# Sequence changes in an antibody Fv against a GIY-YIG domain protein

The target was a bacterial GIY-YIG domain-containing protein.

Target sequence: MYYVYILRSSKSNILYYGYTEDLKKRFNEHNNGKSKFTKGHLPWKLVFYCAFVNKQKAKDFELYLKSGSGKAFVYKRLVDVALVKDVKGNE

Starting Fv, with heavy chain (HC) and light chain (LC) each numbered sequentially: VH: EVQLVQSGAEVKKPGSSVKVSCKASGGTLSPSYTSWVRQAPGQGLEWMGGILEIVDQVNYAQKFQGRVTITADESTSTAYMELSSLRSEDTAVYYCARSQGFFFYFEFDSWGQGTLVTVSS VL: NFMLTQPHSVSESPGKTVTISCTRSSGSIGRNYVYWYQQRPGSAPTTVIYRDDKRPSGVPDRFSGSIDSSSNSASLTISGLKTEDEADYYCQSSSFLEFVVVFGGGTKLTVL

Computed backbone of the complex, before any changes:
């Protein structure tokens, strides 16, 4: 499985977008300070992930999420519908 | 649907520890969020903490921080809650509750049958 | 952290309608989903409302949930009360930012 995931810093509330083939290992690396960018913002919470059978589709989705359109989608659709923010509008 | 079966009732002395198990079976099992909720006799439901099983991310209610340990064993589909330094006030029924939704961690779709833990001298 | 406040008890006659309130002490009730659970003596809780206003399969449509942002509260409404509705009812919500879950204090529903 190929994972695309989003972490949220409990320290600074910023999001980190990542790709991995081993989600548990990578999550622990982040929270053990083993990644240059994320060690400055410990601790991190996993707020979204998805699993792909196809590696290229996972990488394409990661690239999309890091784009302006993808970030807008995360804040509007994944937060509104998924785990990170329960932004309930009209039904 | 997914069924949750908990370990049997326990009688414990003050100062000891208890470890309650919660085995998930049936349905399509996927990584989920498993919570532990207790209920003292004649009292309401009290959330103790939970675990996001895909990465073993644990969250504890502040009241139980330092006394509770929540773990999961993916190979057996079993979650565990261990409560240490037991007091008579810890006498309660302990429930496990599990989300079935991929994105709704705090949506408790399935509940275990409960485990009575009695703390007495 | 926040609290969810429910009335301790409510009662009503068979066939009538009852509403159980659930008021959030801090943060907006509308930012996190509200869930309602029914519990009979000696049994584990079961879900009667999820995600504010949705019913699981098998829950009668006389159970409904609603959110009132002006009073920062949720409500469980049971119409056409039956004696089998006599139970304890709990609301539940969260603070997703803090990964915190809170239950209301519970409401004993008596059907007279």

None of these binders was made or assayed, so every structure and binding effect is a prediction.

1. Glycine in place of HC Phe103, aspartate in place of HC Tyr105 and leucine in place of LC Phe96 were together predicted to be neutral. The phenylalanines had lain against target Val47, Phe48 and Leu83, and the tyrosine had grazed Leu46 and Val47. The Fv shifted, and no replacement held a steady contact, suggesting that these rings were dispensable. The starting design remained the template, the best design so far.

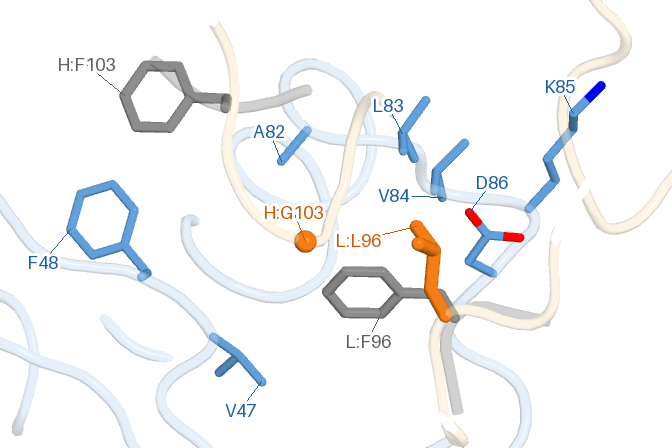
LC Leu96 and HC Gly103 near target Val47, Phe48 and Leu83, with old side chains gray, new ones orange and target residues blue. Only one of the repeated predictions is pictured each time, with dashes for its possible hydrogen bonds; the text counts only contacts that most of the models share.

2. Isoleucine in place of LC Leu97 left the modelled interaction about the same. Both isomers rested against target Arg8 from CDR-L3, so the position of the side-chain branch seemed to matter little.

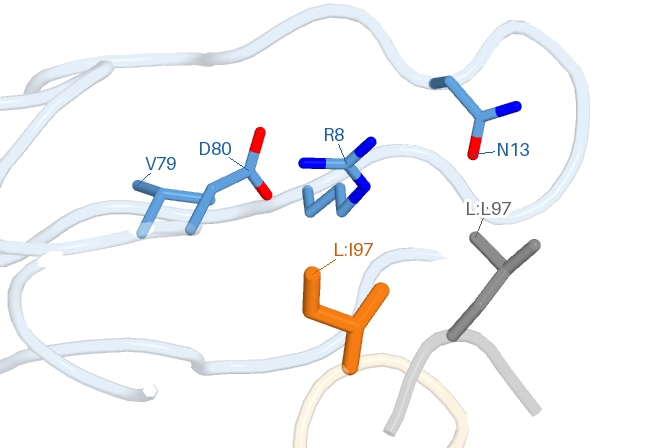
Isoleucine in place of LC Leu97, with target Arg8, Asn13, Val79 and Asp80.

3. With alanine in place of HC Gly101, the Fv was about as likely to bind, by the model. Neither residue engaged the target steadily from this CDR-H3 position, and the added methyl group appeared simply to be tolerated.

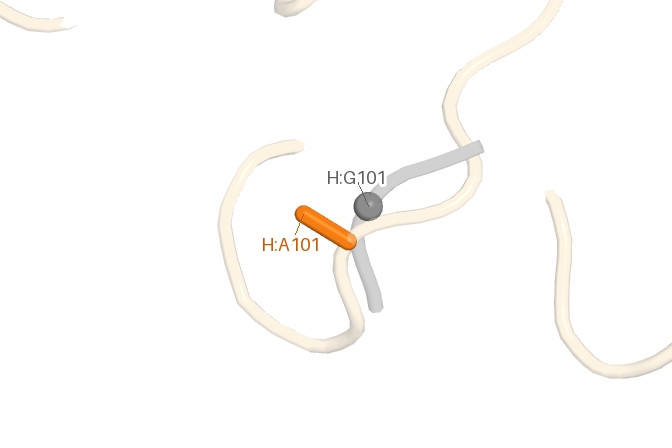
Alanine in place of HC Gly101, with no target residue near enough to draw.

4. Asparagine in place of HC Phe102, aspartate in place of HC Tyr105 and isoleucine in place of LC Leu97 had a neutral predicted effect. The polar replacements made no lasting contacts, but HC Phe103 spread onto target Leu46, Val47 and Tyr49, the last formerly covered by HC Phe102. LC Ile97 met target Leu83 and hydrogen-bonded through its backbone to Arg8. These gains may have offset the losses.

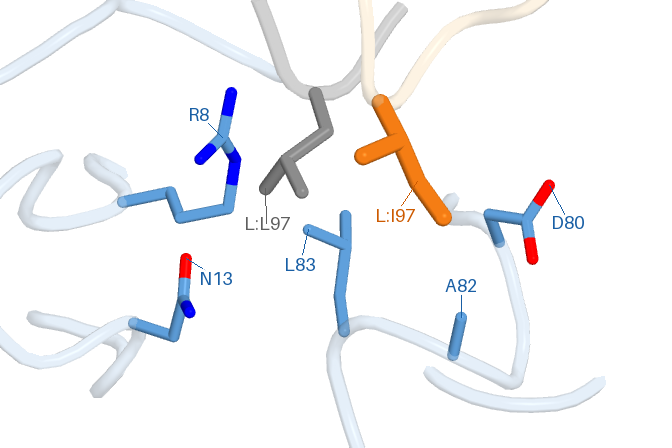
Isoleucine in place of LC Leu97, near target Arg8, Asn13 and Leu83.

5. Aspartate in place of HC Phe103 was predicted neither to stabilize nor to destabilize the complex. The ring's contact with target Phe48 vanished, as did that between LC Phe96 and target Val47. The aspartate found no partner, so this isolated change implied that the ring contributed little overall.

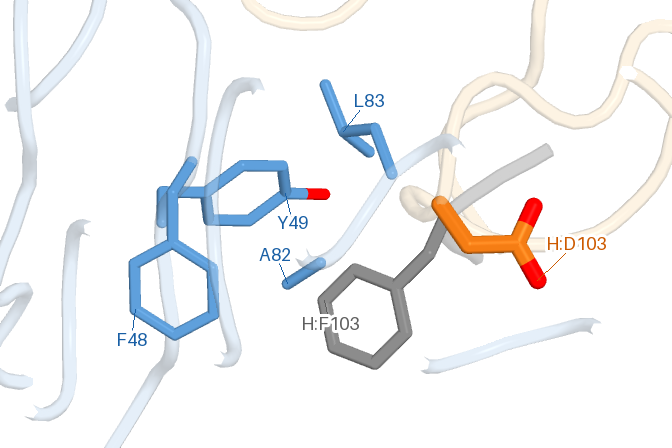
Aspartate in place of HC Phe103, near target Phe48, Tyr49 and Leu83.

6. Valine in place of HC Ile54, glutamine in place of HC Asp56 and glutamate in place of HC Gln57 made the Fv far less likely to bind, by the model. In the template, HC Ile54 had touched target Tyr49, and HC Asp56 had formed a salt bridge with target Lys24. HC Gln57 had lain against target Phe27 and Lys45 while hydrogen-bonding to the Leu46 backbone. The variant could not be placed reliably. Disruption of these polar CDR-H2 interactions was a plausible cause, although no change was isolated.

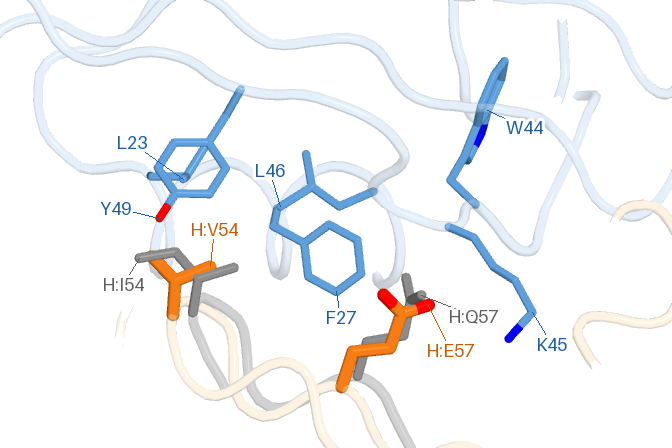
The new HC Glu57 and Val54, with target Phe27, Lys45, Leu46 and Tyr49.

7. Valine in place of HC Ile54, leucine in place of LC Ile29 and histidine in place of LC Tyr33 were predicted to be neutral. In a shifted pose, the valine kept target Tyr49 and reached Leu23, while both CDR-L1 positions lost touch with target Lys88. This tolerance of a smaller hydrophobic residue pointed to the other changes as the likelier problem in variant 6.

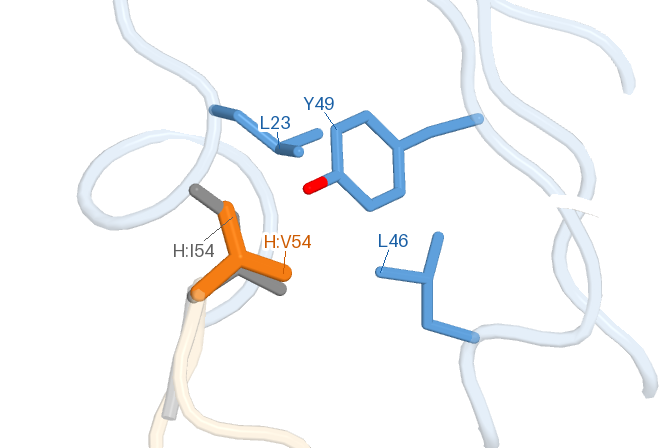
Valine in place of HC Ile54, with target Leu23, Leu46 and Tyr49.

8. With tyrosine in place of HC Asn59, isoleucine in place of HC Phe103 and tyrosine in place of LC Asn32, the modelled interaction was essentially unchanged. As the Fv moved, HC position 59 traded a glancing contact with target Lys45 for one with Leu46, and HC Ile103 only brushed target Phe48 and Leu78. LC position 32 lost faint contacts with target Asp86 and Lys88, and HC Gln57 left target Phe27. Neither new ring found much surface to cover.

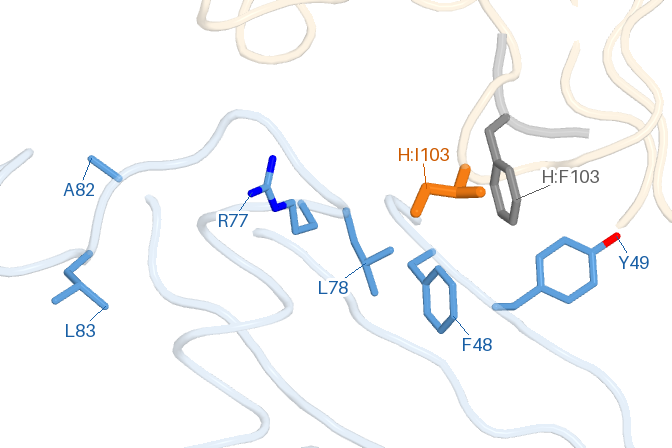
Isoleucine in place of HC Phe103, near target Phe48, Tyr49 and Leu78.

9. Threonine in place of HC Leu52, glutamate in place of HC Ile54, phenylalanine in place of LC Arg31 and leucine in place of LC Tyr33 were predicted to destabilize the complex greatly. The original HC residues had covered target Leu46 and Tyr49. LC Arg31 had skimmed target residues 85 to 88, and LC Tyr33 had met target Lys88. No dependable pose emerged. A charge at hydrophobic HC position 54 may have been costly, but its effect could not be separated from the rest.

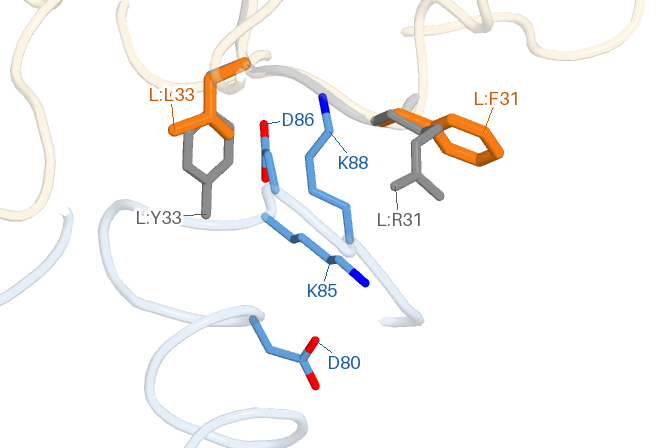
The new LC Phe31 and Leu33, overlaid on the template's pose, with target Asp80, Lys85, Asp86 and Lys88.

10. Isoleucine in place of each of HC Leu52, LC Leu97 and LC Phe99, with asparagine in place of LC Asp52, made the modelled interaction stronger. The pose shifted, bringing HC Ile54 against target Tyr3 and LC Phe96 against target Val79, and the LC Ile97 backbone hydrogen-bonded to target Arg8. However, HC Ile52 only grazed target Leu46, LC Asn52 lacked the old salt bridge to target Lys88, and LC Ile99 kept target Lys45 but not Val47. HC Gln57 also left target Phe27. This mixed exchange did not clearly explain the gain. The variant became the template.

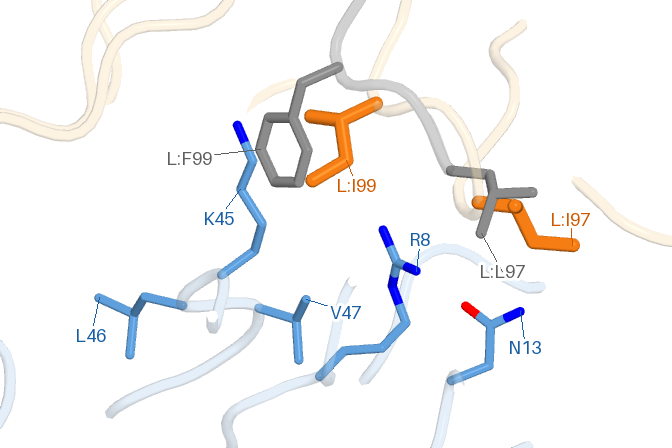
The new LC Ile97 and Ile99, with target Arg8, Lys45 and Val47.

11. Alanine in place of HC Pro31, tyrosine in place of HC Asn59 and isoleucine in place of HC Phe102 were predicted to be deleterious. The alanine preserved proline's contact with target Tyr49 and added a hydrogen bond from its backbone. The isoleucine still met target Cys50, and the tyrosine lightly touched Leu46 as well as Lys45. These contacts did not account for the loss, and the template was kept.

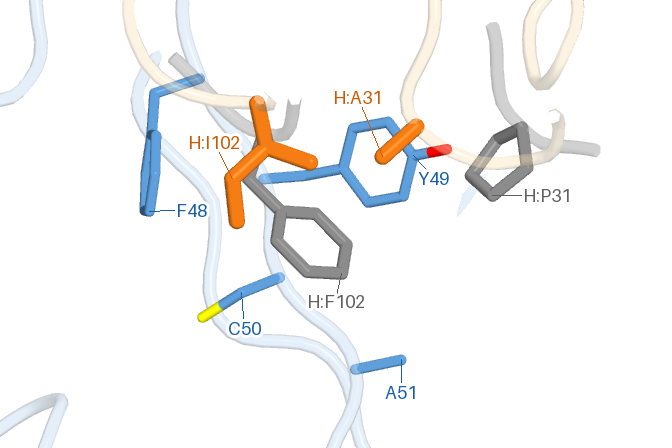
The new HC Ile102 and Ala31, with target Phe48, Tyr49, Cys50 and Ala51.

12. Histidine in place of HC Pro31, alanine in place of HC Gly101 and glycine in place of HC Phe103 were predicted to stabilize the complex. All three converged on Tyr49, in a target strand. Where proline had only touched it, histidine hydrogen-bonded to it and reached target Tyr3. Alanine supplied a contact that glycine had lacked, and HC Gly103 exchanged ring packing against target Phe48 for a backbone-to-backbone hydrogen bond with Tyr49. LC Ile97 also gained target Val47. Glycine's flexibility may have let the loop approach the strand, but both CDR-H3 changes had appeared in neutral variants, so the benefit probably depended on the histidine or the altered surroundings. All three were carried forward.

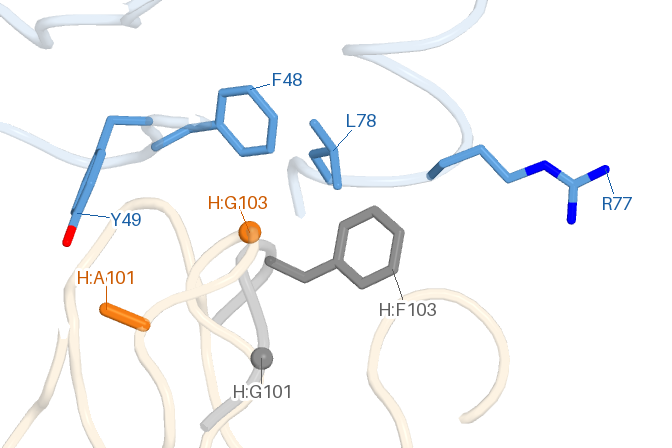
The new HC Gly103 and Ala101, with target Phe48, Tyr49, Arg77 and Leu78.

13. With tryptophan in place of HC Gln57, the modelled interaction became much weaker. Glutamine had fitted against target Lys45 and Leu46 and hydrogen-bonded to the Leu46 backbone, whereas the variant had no trustworthy pose. The bulky indole probably could neither fit that space nor reproduce the amide's bond. The template retained glutamine.

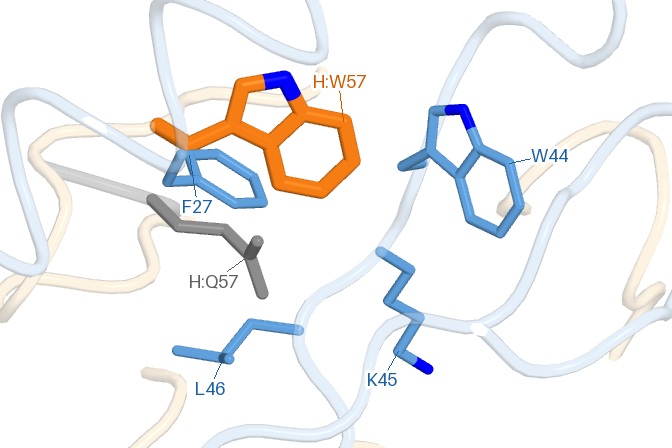
Tryptophan in place of HC Gln57, with target Phe27, Trp44, Lys45 and Leu46.

14. Glutamate in place of HC Phe102 made the Fv more likely to bind, by the model. In this template the ring had no steady partner. Glutamate lay along target Tyr49 and Ala51 and hydrogen-bonded to the Ala51 backbone, suggesting that a slender side chain tipped with an acceptor suited the strand. Elsewhere, HC Asn59 gained a hydrogen bond to target Lys45, and LC Ile97 lost target Val47. The change entered the template.

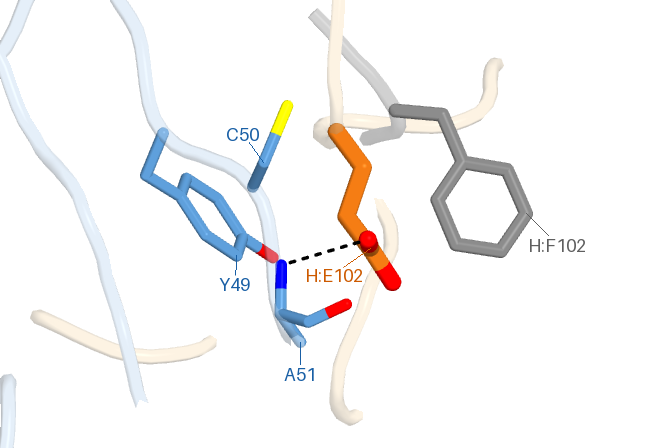
Glutamate in place of HC Phe102, with target Tyr49, Cys50 and Ala51.

15. Leucine in place of HC Ser30, threonine in place of HC Val58 and leucine in place of LC Phe96 were predicted to be beneficial. HC Leu30 only skimmed target Tyr49, as serine had, and HC Thr58 gained a faint contact with target Lys45. LC Leu96 kept target Leu78 but released Val47 and Phe48, while HC Glu102 added target Cys50. Closer seating of CDR-H3 may have helped, but no single change could be credited. All three were retained.

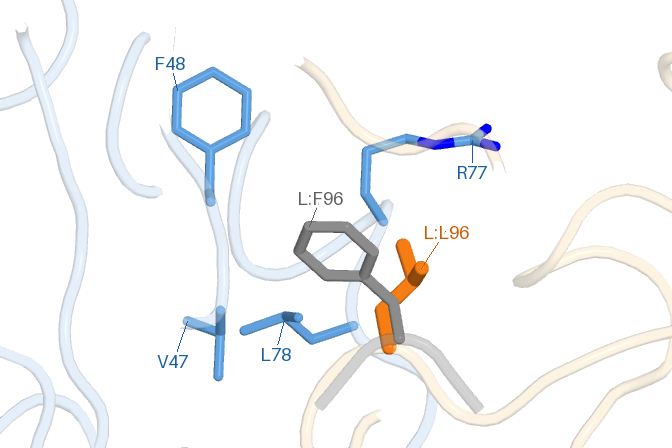
Leucine in place of LC Phe96, with target Val47, Phe48, Arg77 and Leu78.

Variant 15 was the best design overall. It had a confidently predicted interface and, by the model, was far more likely to bind than the starting Fv.

Final sequence: VH: EVQLVQSGAEVKKPGSSVKVSCKASGGTLLHSYTSWVRQAPGQGLEWMGGIIEIVDQTNYAQKFQGRVTITADESTSTAYMELSSLRSEDTAVYYCARSQAEGFYFEFDSWGQGTLVTVSS VL: NFMLTQPHSVSESPGKTVTISCTRSSGSIGRNYVYWYQQRPGSAPTTVIYRNDKRPSGVPDRFSGSIDSSSNSASLTISGLKTEDEADYYCQSSSLIEIVVVFGGGTKLTVL

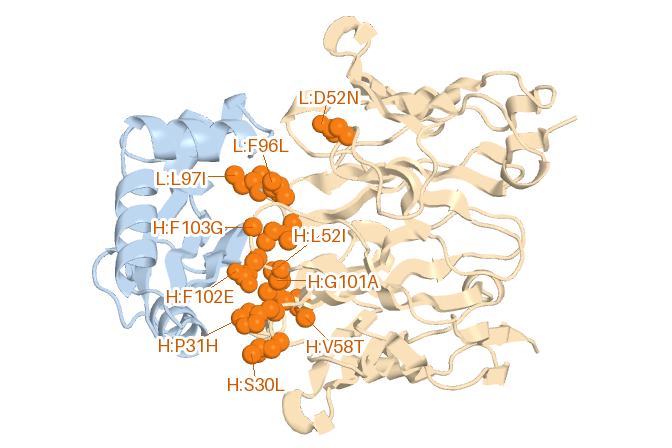
The final complex, with the target pale blue, the binder pale orange and side chains that differ from the start as orange spheres.

The predictions favored a binder that followed the target strand from Lys45 to Ala51 and hydrogen-bonded to its backbone. This was done by an amide at HC Gln57, a carboxylate at HC Glu102 and the main chain of HC Gly103. Target Tyr49 was central, also receiving a hydrogen bond from HC His31 and contact from the small HC Ala101.

Around this core, the favored design placed branched hydrophobic residues at HC positions 54 and 55 against target Leu23 and nearby aromatics, the acidic HC Asp56 against Lys24, and the ring of HC Phe104 against Phe48, Phe73 and Arg77. HC Val55 and Phe104 were never varied, so their roles rested on contacts alone. Aliphatic residues sufficed at LC positions 96, 97 and 99, facing target Leu78, Arg8 and Val47. Rings at HC positions 102 and 103 appeared unnecessary, as did contacts with target Lys88. The predictions argued most clearly against a bulky aromatic in place of HC Gln57 and, from combined changes only, against a charge at HC position 54 or moving the negative charge from HC position 56 to 57.